# A nanobody against a bacterial DUF4242 domain-containing protein

Target sequence: MPRYVVERDLPDAGKLSSSDLQGISQKSCDVLEQLGPKVQWVESYVTDDKVYCVYISPDETLIRKHAELGEFPVTSIKEVKTIIDPTTAE

Starting nanobody sequence: EVQLVESGGGLVQAGESLRLSCAASGSTSDIIEMGWYRQPPGKQREGVAAIYSSGFKMYAESVKGRFAISKANAKNTVYLQMNSLRPEDTAVYYCKVLIDKKSYWGQGTQVTVSS

Folding the sequences together gives this model.
């Protein structure tokens, strides 16, 4: 099943408190429960003003619907073609 | 048990403003998120605005710059100021509150914007 990286512009995301992040995460989980088991949230990387979210999904449509239902901004959605790490150099 | 009471809906003309309010009562310690959703006629419910415990705010793109969310912590009340209303803003508006891992929903208030 394809993997996607979603870029989100969220000014001051790096200043979100643990409680804020808990609430945002719970909203994401509630929406995912509503969408069903085909879309899976893997993890998100929170930076100063951007969040990069990783999903496993059959297509981009469910990822956009998740964002729509949860009020999550979407700057771009990119399908991961391959993953590399230090072992790739061997 | 948590109860949510929405008020402030109604019929207005395009370009006018409304202010919605939602008061939470009952077991309301440690509210994590307060927010507004809407369900337009014949469409699925969509997020409008949310405010988190620190005051951080999120808005749907379609309402950015026109709507403003705020809260009064002492009253456990969230407000939605809706300016420059458009006919496409017509919907039933629902209040939502997140406490612990449970979401609580209001009964909904109708907002109708005529052209």
């Amino acid at each position: 099943m394809p993997r996607y990286v979603v870029e989100r512009d969220l000014p001051d995301a790096g200043k979100l408190s643990s409680s804020d992040l808990q609430g945002i995460s719970q909203k994401s989980c509630d929406v995912l429960e509503q969408l069903g088991p085909k879309v899976q949230w893997v993890e998100s990387y929170v930076t100063d003003d951007k969040v990069y979210c990783v999903y496993i999904s059959p297509d981009e449509t469910l990822i956009r619907k998740h964002a729509e239902l949860g009020e999550f901004p979407v700057t771009s959605i990119k399908e991961v073609k391959t993953i590399i790490d230090p072992t790739t150099a061997e | 048990e948590v109860q949510l009471v929405e008020s402030g809906g109604g019929l207005v003309q395009a370009g006018e403003s409304l202010r919605l309010s939602c008061a939470a009562s009952g077991s309301t310690s440690d509210i994590i998120e307060m927010g507004w959703y809407r369900q337009p006629p014949g469409k699925q419910r969509e997020g409008v605005a949310a405010i988190y415990s620190s005051g951080f705010k999120m808005y749907a793109e379609s309402v950015k710059g026109r709507f403003a969310i705020s809260k009064a912590n002492a009253k456990n009340t969230v407000y939605l100021q809706m300016n420059s209303l458009r006919p496409e803003d017509t919907a039933v508006y629902y209040c939502k509150v997140l406490i612990d891992k449970k979401s609580y929903w209001g009964q909904g208030t109708q907002v109708t914007v005529s052209s």

The site on this DUF4242 protein combines a helical stretch from S19 to D30, helical residues around L69, and loops carrying L10, P11, D12, L16, E71 and F72. The nanobody reaches it with all three CDR loops and part of its framework. Numbering is sequential along each chain and follows no antibody scheme.

All structures and binding effects here are computed, and only experiments could confirm them. Each mutant is made from and compared with the working design, the best one up to that point.

## CDR1 and CDR3 at the target helix

What happens with I to L at position 32 in CDR1 and S to T at position 103 in CDR3?

Prediction: The mutant is expected to be a much stronger binder, and it becomes the working design. I32 only grazes target S19, Q22 and G23, whereas L32 rests against Q22 and G23. T103 turns a faint contact with target D30 into a hydrogen bond. Elsewhere, binder Y37 gains a hydrogen bond to the target's L69 backbone, and binder S53 loses its bond to S19. A closer fit may explain the gain, but neither change can be credited alone.

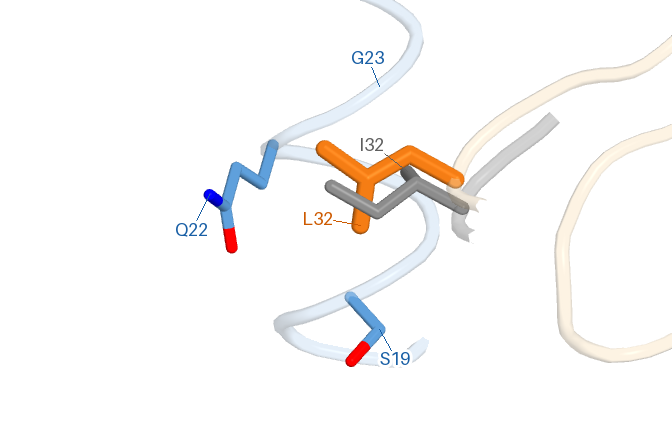
I to L at position 32, with the old side chain gray, the new one orange, and target S19, Q22 and G23 blue. Dashes in these pictures mark polar contacts in a single prediction; the text goes by what most predictions agree on, which may be fewer bonds.

What about L to I at position 98 in CDR3?

Prediction: An equally strong binder is expected, so L98 stays. Leucine lies against target G23 and Q26, and isoleucine against Q26 and K27. These similarly sized hydrophobic side chains seem to trade one patch of helix for another.

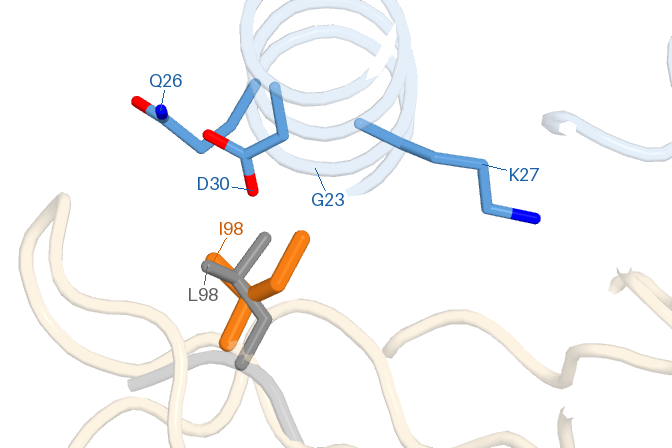
L to I at position 98, near target G23, Q26, K27 and D30.

## CDR2 and neighbouring positions

How does F to Y at position 56 in CDR2 affect binding?

Prediction: This change is expected to give a stronger binder and is carried forward. The ring keeps its contact with target L10 and L16, while the added hydroxyl allows a hydrogen bond to the P11 backbone. Tyrosine probably suits a spot where hydrophobic side chains lie beside an available backbone group.

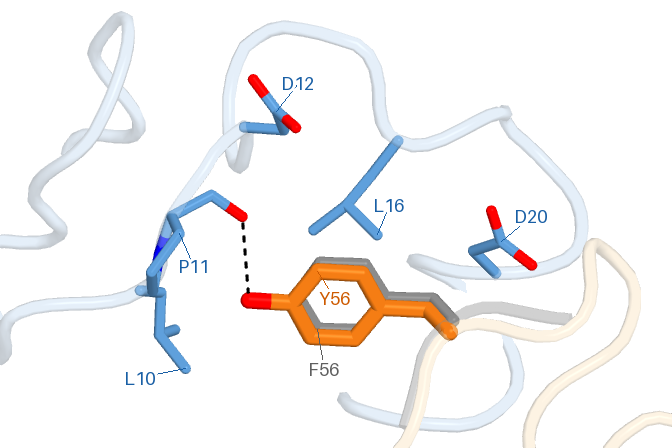
F to Y at position 56, near target L10, P11, D12 and L16.

What follows from Y to I at position 52 with S to H at position 53, both in CDR2?

Prediction: A much weaker binder is expected, and the pair is dropped. In the working design, Y52 covers target D20, G23 and I24 and hydrogen-bonds to K27, while S53 sits against S19 and makes a backbone hydrogen bond with D20. The mutant cannot be placed reliably on the target. Losing the ring and hydroxyl, adding bulk at 53, or both could be responsible.

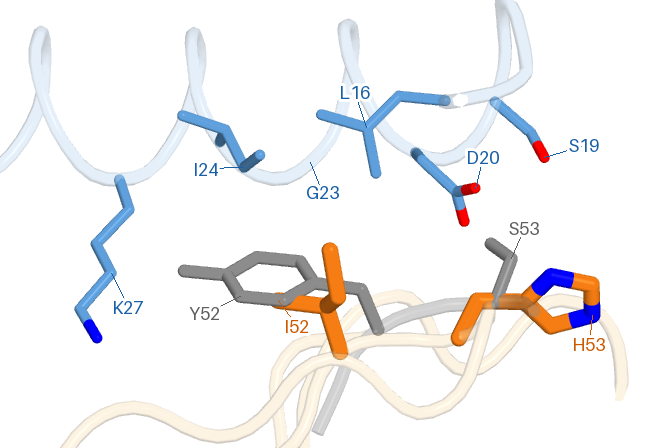
Y to I at position 52 and S to H at position 53, near target S19, D20, G23, I24 and K27.

How does Y to N at position 52 fare alongside K to R at position 101 in CDR3?

Prediction: This mutant is expected to be a far weaker binder and is set aside. Its position on the target is uncertain. Asparagine can hydrogen-bond but lacks tyrosine's reach and broad face, which may cost the contacts from target D20 to K27. Arginine keeps the charge of K101, which leans on target Q26, but could still contribute to the loss.

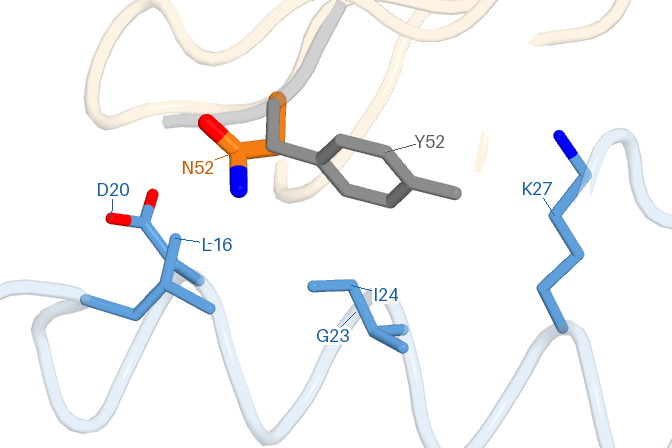
Y to N at position 52, overlaid on the earlier design's pose near target D20, G23, I24 and K27.

What if E to T at position 33 in CDR1 accompanies Y to K at position 59 in CDR2?

Prediction: The result is expected to be a much weaker binder, so neither change is kept. E33 forms a salt bridge with target K27, despite lying near the like-charged E71, which binder Y59 only brushes. No dependable complex emerges for the mutant. Threonine cannot form the salt bridge, a plausible cause, though the new lysine may matter too.

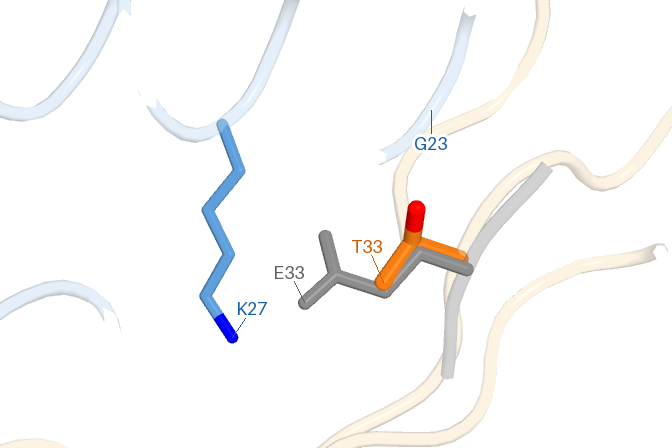
E to T at position 33, overlaid on the earlier design's pose near target G23 and K27.

What comes of A to W at position 50 and S to R at position 54, both in CDR2?

Prediction: A far weaker binder is expected, and the working design stands. A50 lies just within reach of target K27 and E71, and S54 hydrogen-bonds to D20 through both side chain and backbone. The mutant has no trustworthy placement. Tryptophan may crowd the interface, and arginine, although opposite in charge to D20, may be too long to reproduce serine's bonding.

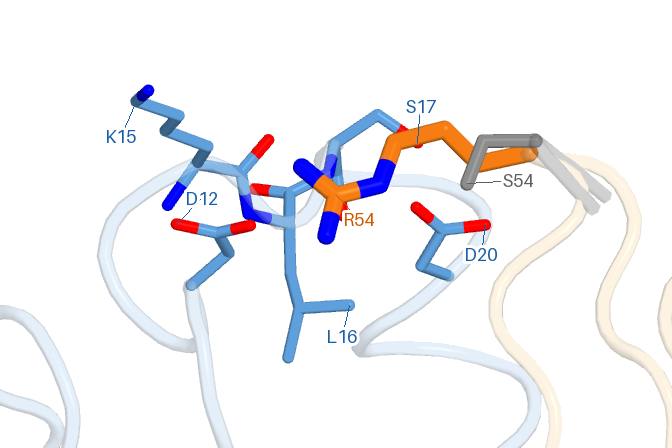
S to R at position 54, overlaid on the earlier design's pose near target D12, L16, S17 and D20.

What does Y to L at position 52 do by itself?

Prediction: The mutant is expected to be a weaker binder, so Y52 stays. Leucine still meets target D20 and I24 but gives up the G23 contact and the hydrogen bond to K27. Binder M58 also loses contact with target L10 and I24. This isolated change suggests that hydrophobicity cannot replace tyrosine's shape and hydroxyl.

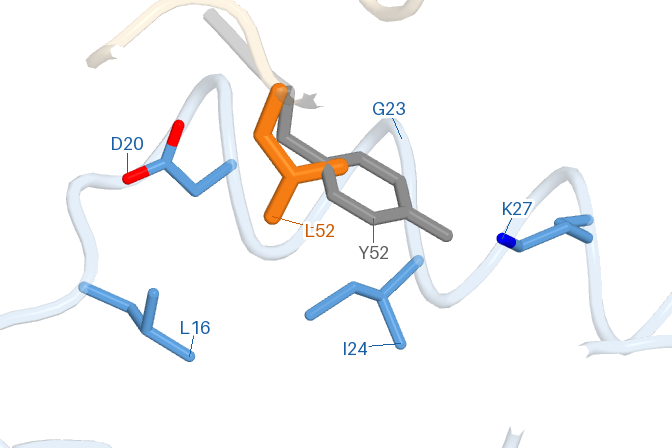
Y to L at position 52, near target D20, G23, I24 and K27.

And Y to I at position 56?

Prediction: This change is expected to make a much weaker binder and is not adopted. The mutant cannot be positioned with confidence. Isoleucine has neither a ring to lay against target L10 and L16 nor a hydroxyl for the P11 backbone. Since phenylalanine supports the complex without that hydroxyl, the ring appears to be the greater loss.

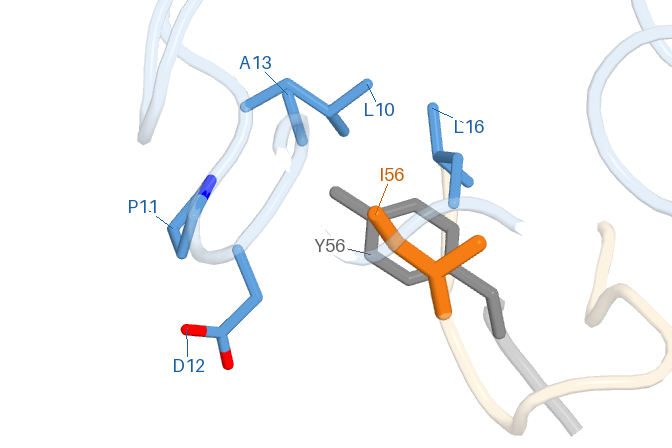
Y to I at position 56, near target L10, P11, D12 and L16.

What is the effect of S to A at position 53 with Y to M at position 59?

Prediction: The mutant is expected to be neither a stronger nor a weaker binder, and the working design is retained. A53 loses contact with target S19 but keeps the backbone hydrogen bond to D20. M59, like tyrosine, only skims target E71. Neither original side chain seems essential.

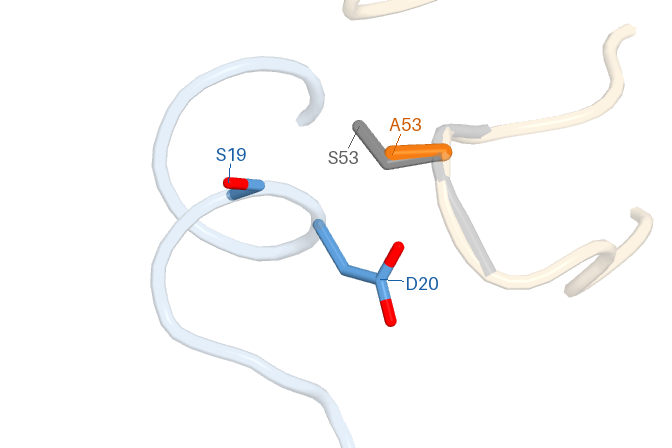
S to A at position 53, near target S19 and D20.

## Around the hydrophobic contacts

How do M to D at position 58 in CDR2 and K to Y at position 101 play out?

Prediction: Together they are expected to give a much weaker binder, and both are discarded. M58 nestles among target L10, I24 and F72, while K101 lies along Q26. The mutant's binding geometry is unresolved. Putting a charge into that hydrophobic patch, near the acidic E71, is probably costly, although the effect of Y101 cannot be separated out.

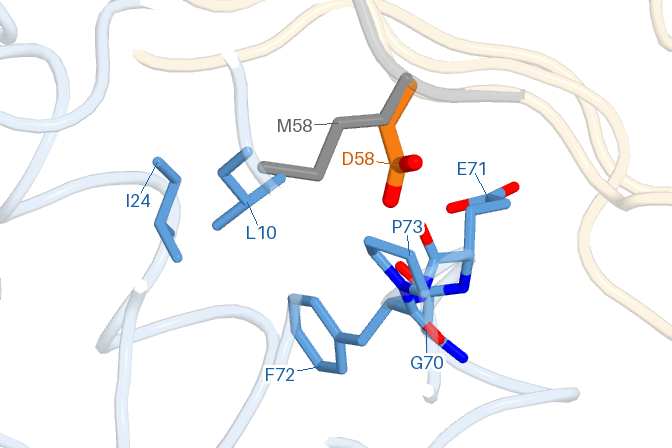
M to D at position 58, overlaid on the earlier design's pose near target L10, I24, E71 and F72.

What about A to L at position 50 with L to T at position 98?

Prediction: A much weaker binder is expected, leaving the working design as it is. No reliable complex is obtained. Threonine offers less hydrophobic surface to target G23 and Q26, while leucine adds bulk near K27 and E71. This mutant and the one with W50 both hint at limited room at 50, but each carries another change.

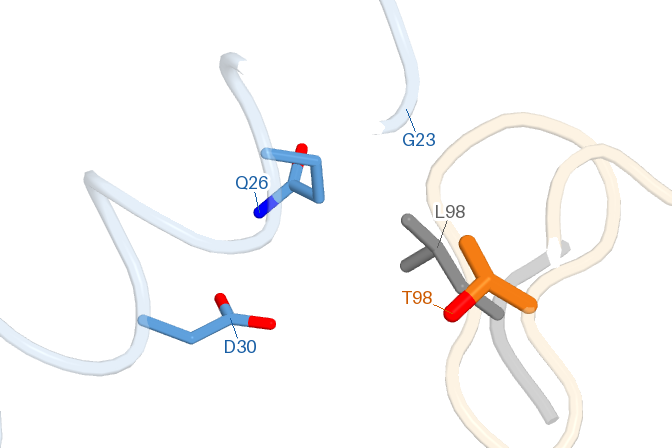
L to T at position 98, near target G23, Q26 and D30.

What happens with G in place of leucine, an L to G change at position 32?

Prediction: The mutant is expected to be a far weaker binder, so L32 is kept. The nanobody adopts a different pose, with G32 only faintly contacting target S17, S19 and D20. Leucine's side chain against Q22 and G23 may help seat CDR1, and glycine may also loosen the loop.

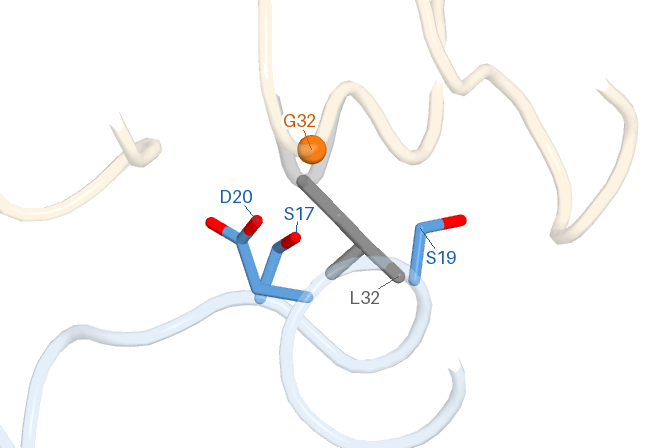
L to G at position 32, with the old binder overlaid on the new pose near target S17, S19 and D20.

How does L to S at position 98 compare?

Prediction: Binding is expected to be about as strong as before, and L98 remains. Serine loses target G23 and only grazes Q26, while binder K101 swaps its packing against Q26 for a backbone hydrogen bond, perhaps compensating. This tolerance for a small polar residue points toward L50 as the problem in the earlier pair with T98, without proving it.

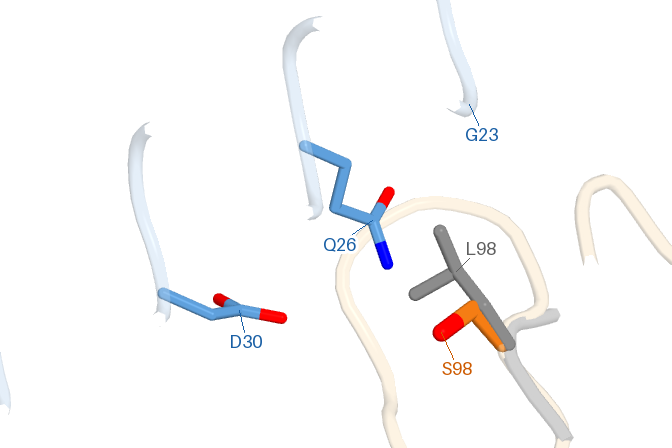
L to S at position 98, near target G23, Q26 and D30.

## The CDR2 and CDR3 loops

What results from S to P at position 53 and D to G at position 100 in CDR3?

Prediction: The pair is expected to produce a stronger binder and enters the working design. P53 fits against target S19 and D20, replacing serine's backbone hydrogen bond with packing. G100, like aspartate, hardly reaches target Q26, and binder L32 loses its G23 contact. The contacts do not clearly explain the gain. Proline may stiffen CDR2, or glycine may ease a turn in CDR3.

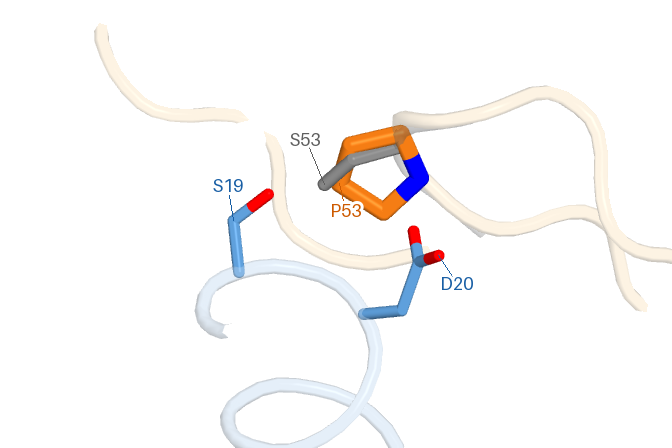
S to P at position 53, near target S19 and D20.

What if Y to K at position 52 is combined with Y to L at position 56?

Prediction: This mutant is expected to be a much weaker binder and goes no further. It finds no convincing placement. Both aromatic rings disappear, including the one now lying against target L10, P11 and L16. Lysine also puts a positive charge where tyrosine bonds to target K27, which may add repulsion.

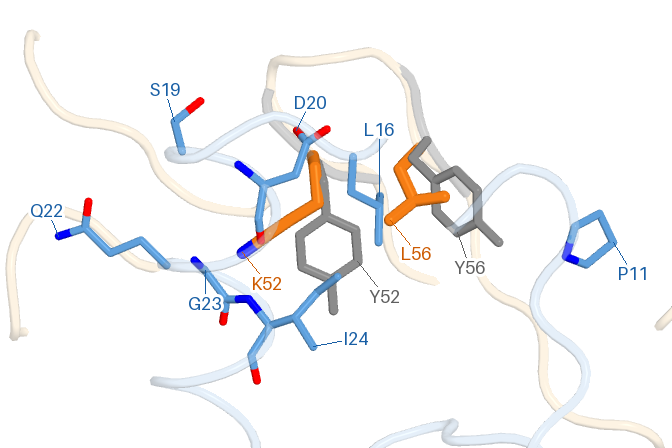
Y to K at position 52 and Y to L at position 56, overlaid on the earlier design's pose near target P11, L16, D20, G23 and I24.

How does Y to S at position 52 fare with T to H at position 103?

Prediction: A far weaker binder is expected, so both changes are left behind. The mutant's pose is uncertain. Serine has a hydroxyl but is probably too short to cover target I24 or reach K27. Histidine may also disturb the hydrogen bond that T103 makes with target D30.

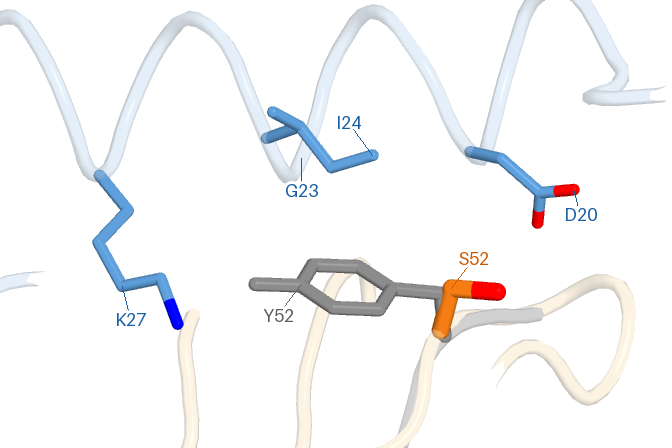
Y to S at position 52, overlaid on the earlier design's pose near target D20, G23, I24 and K27.

What does G to M at position 100 do?

Prediction: The change is expected to yield a weaker binder, and G100 stays. A marginal contact with target Q26 becomes an equally marginal one with Q22, which explains little. The loop may prefer a backbone shape that glycine adopts more easily.

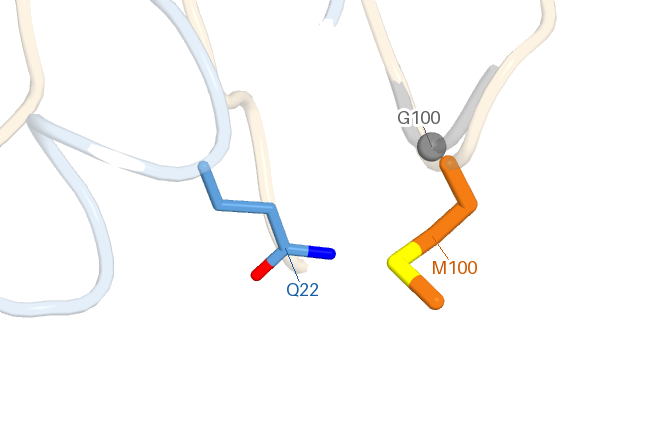
G to M at position 100, near target Q22.

What follows from P to S at position 53 with G to S at position 100?

Prediction: The mutant is expected to be a weaker binder and is not taken up. S53 hydrogen-bonds to target S19 and D20, S100 just brushes Q22, and binder L32 regains its G23 contact. The added hydrogen bonds evidently do not guarantee a better design. Loop shape may matter more, though either change could be responsible.

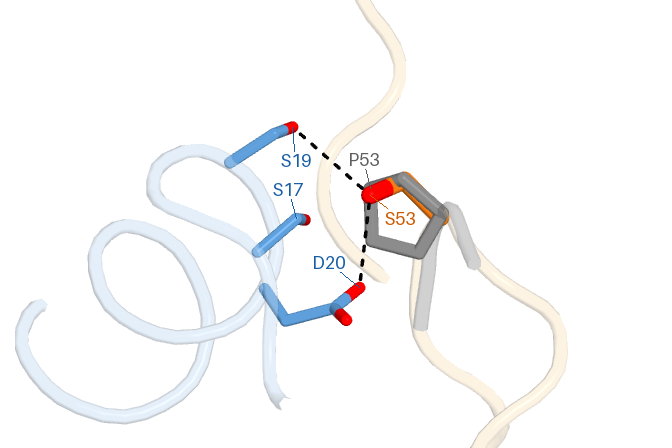
P to S at position 53, near target S17, S19 and D20.

## The interface as a whole

The best design carries I to L at position 32, S to P at position 53, F to Y at position 56, D to G at position 100 and S to T at position 103. Its interface is modelled with confidence, and it is expected to be a much stronger binder than the starting nanobody.

Final sequence: EVQLVESGGGLVQAGESLRLSCAASGSTSDILEMGWYRQPPGKQREGVAAIYPSGYKMYAESVKGRFAISKANAKNTVYLQMNSLRPEDTAVYYCKVLIGKKTYWGQGTQVTVSS

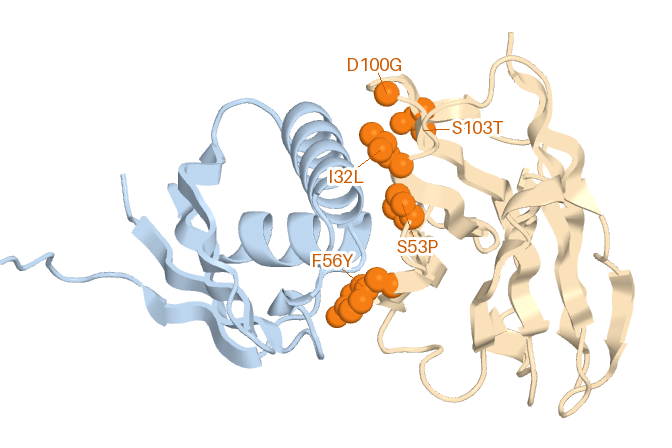
The final complex, with the target pale blue, the binder pale orange and side chains that differ from the start as orange spheres.

The predictions favor an interface built around CDR2's tyrosines. Binder Y52 covers target D20, G23 and I24 and bonds to K27, while Y56 lies against L10, P11 and L16 and bonds to the P11 backbone. Single changes also support leucine over glycine at 32, beside target Q22, and glycine over methionine at 100.

With less certainty, because the evidence comes from paired changes, they favor acidic E33 facing target K27, small hydrogen-bonding S54 at D20, hydrophobic M58 among L10, I24 and F72, T103 at D30, and proline at 53. Binder framework residues Y37, V48 and A49, never varied, add hydrogen bonds around target L69 and E71. Position 98 accepts leucine, isoleucine or serine, and 59 appears to accept methionine.

The predictions argue most clearly against removing the ring at 52 or 56 or the side chain at 32. More tentatively, they discourage bulk at 50 or 54, a negative charge at 58, and loss of the salt bridge at 33.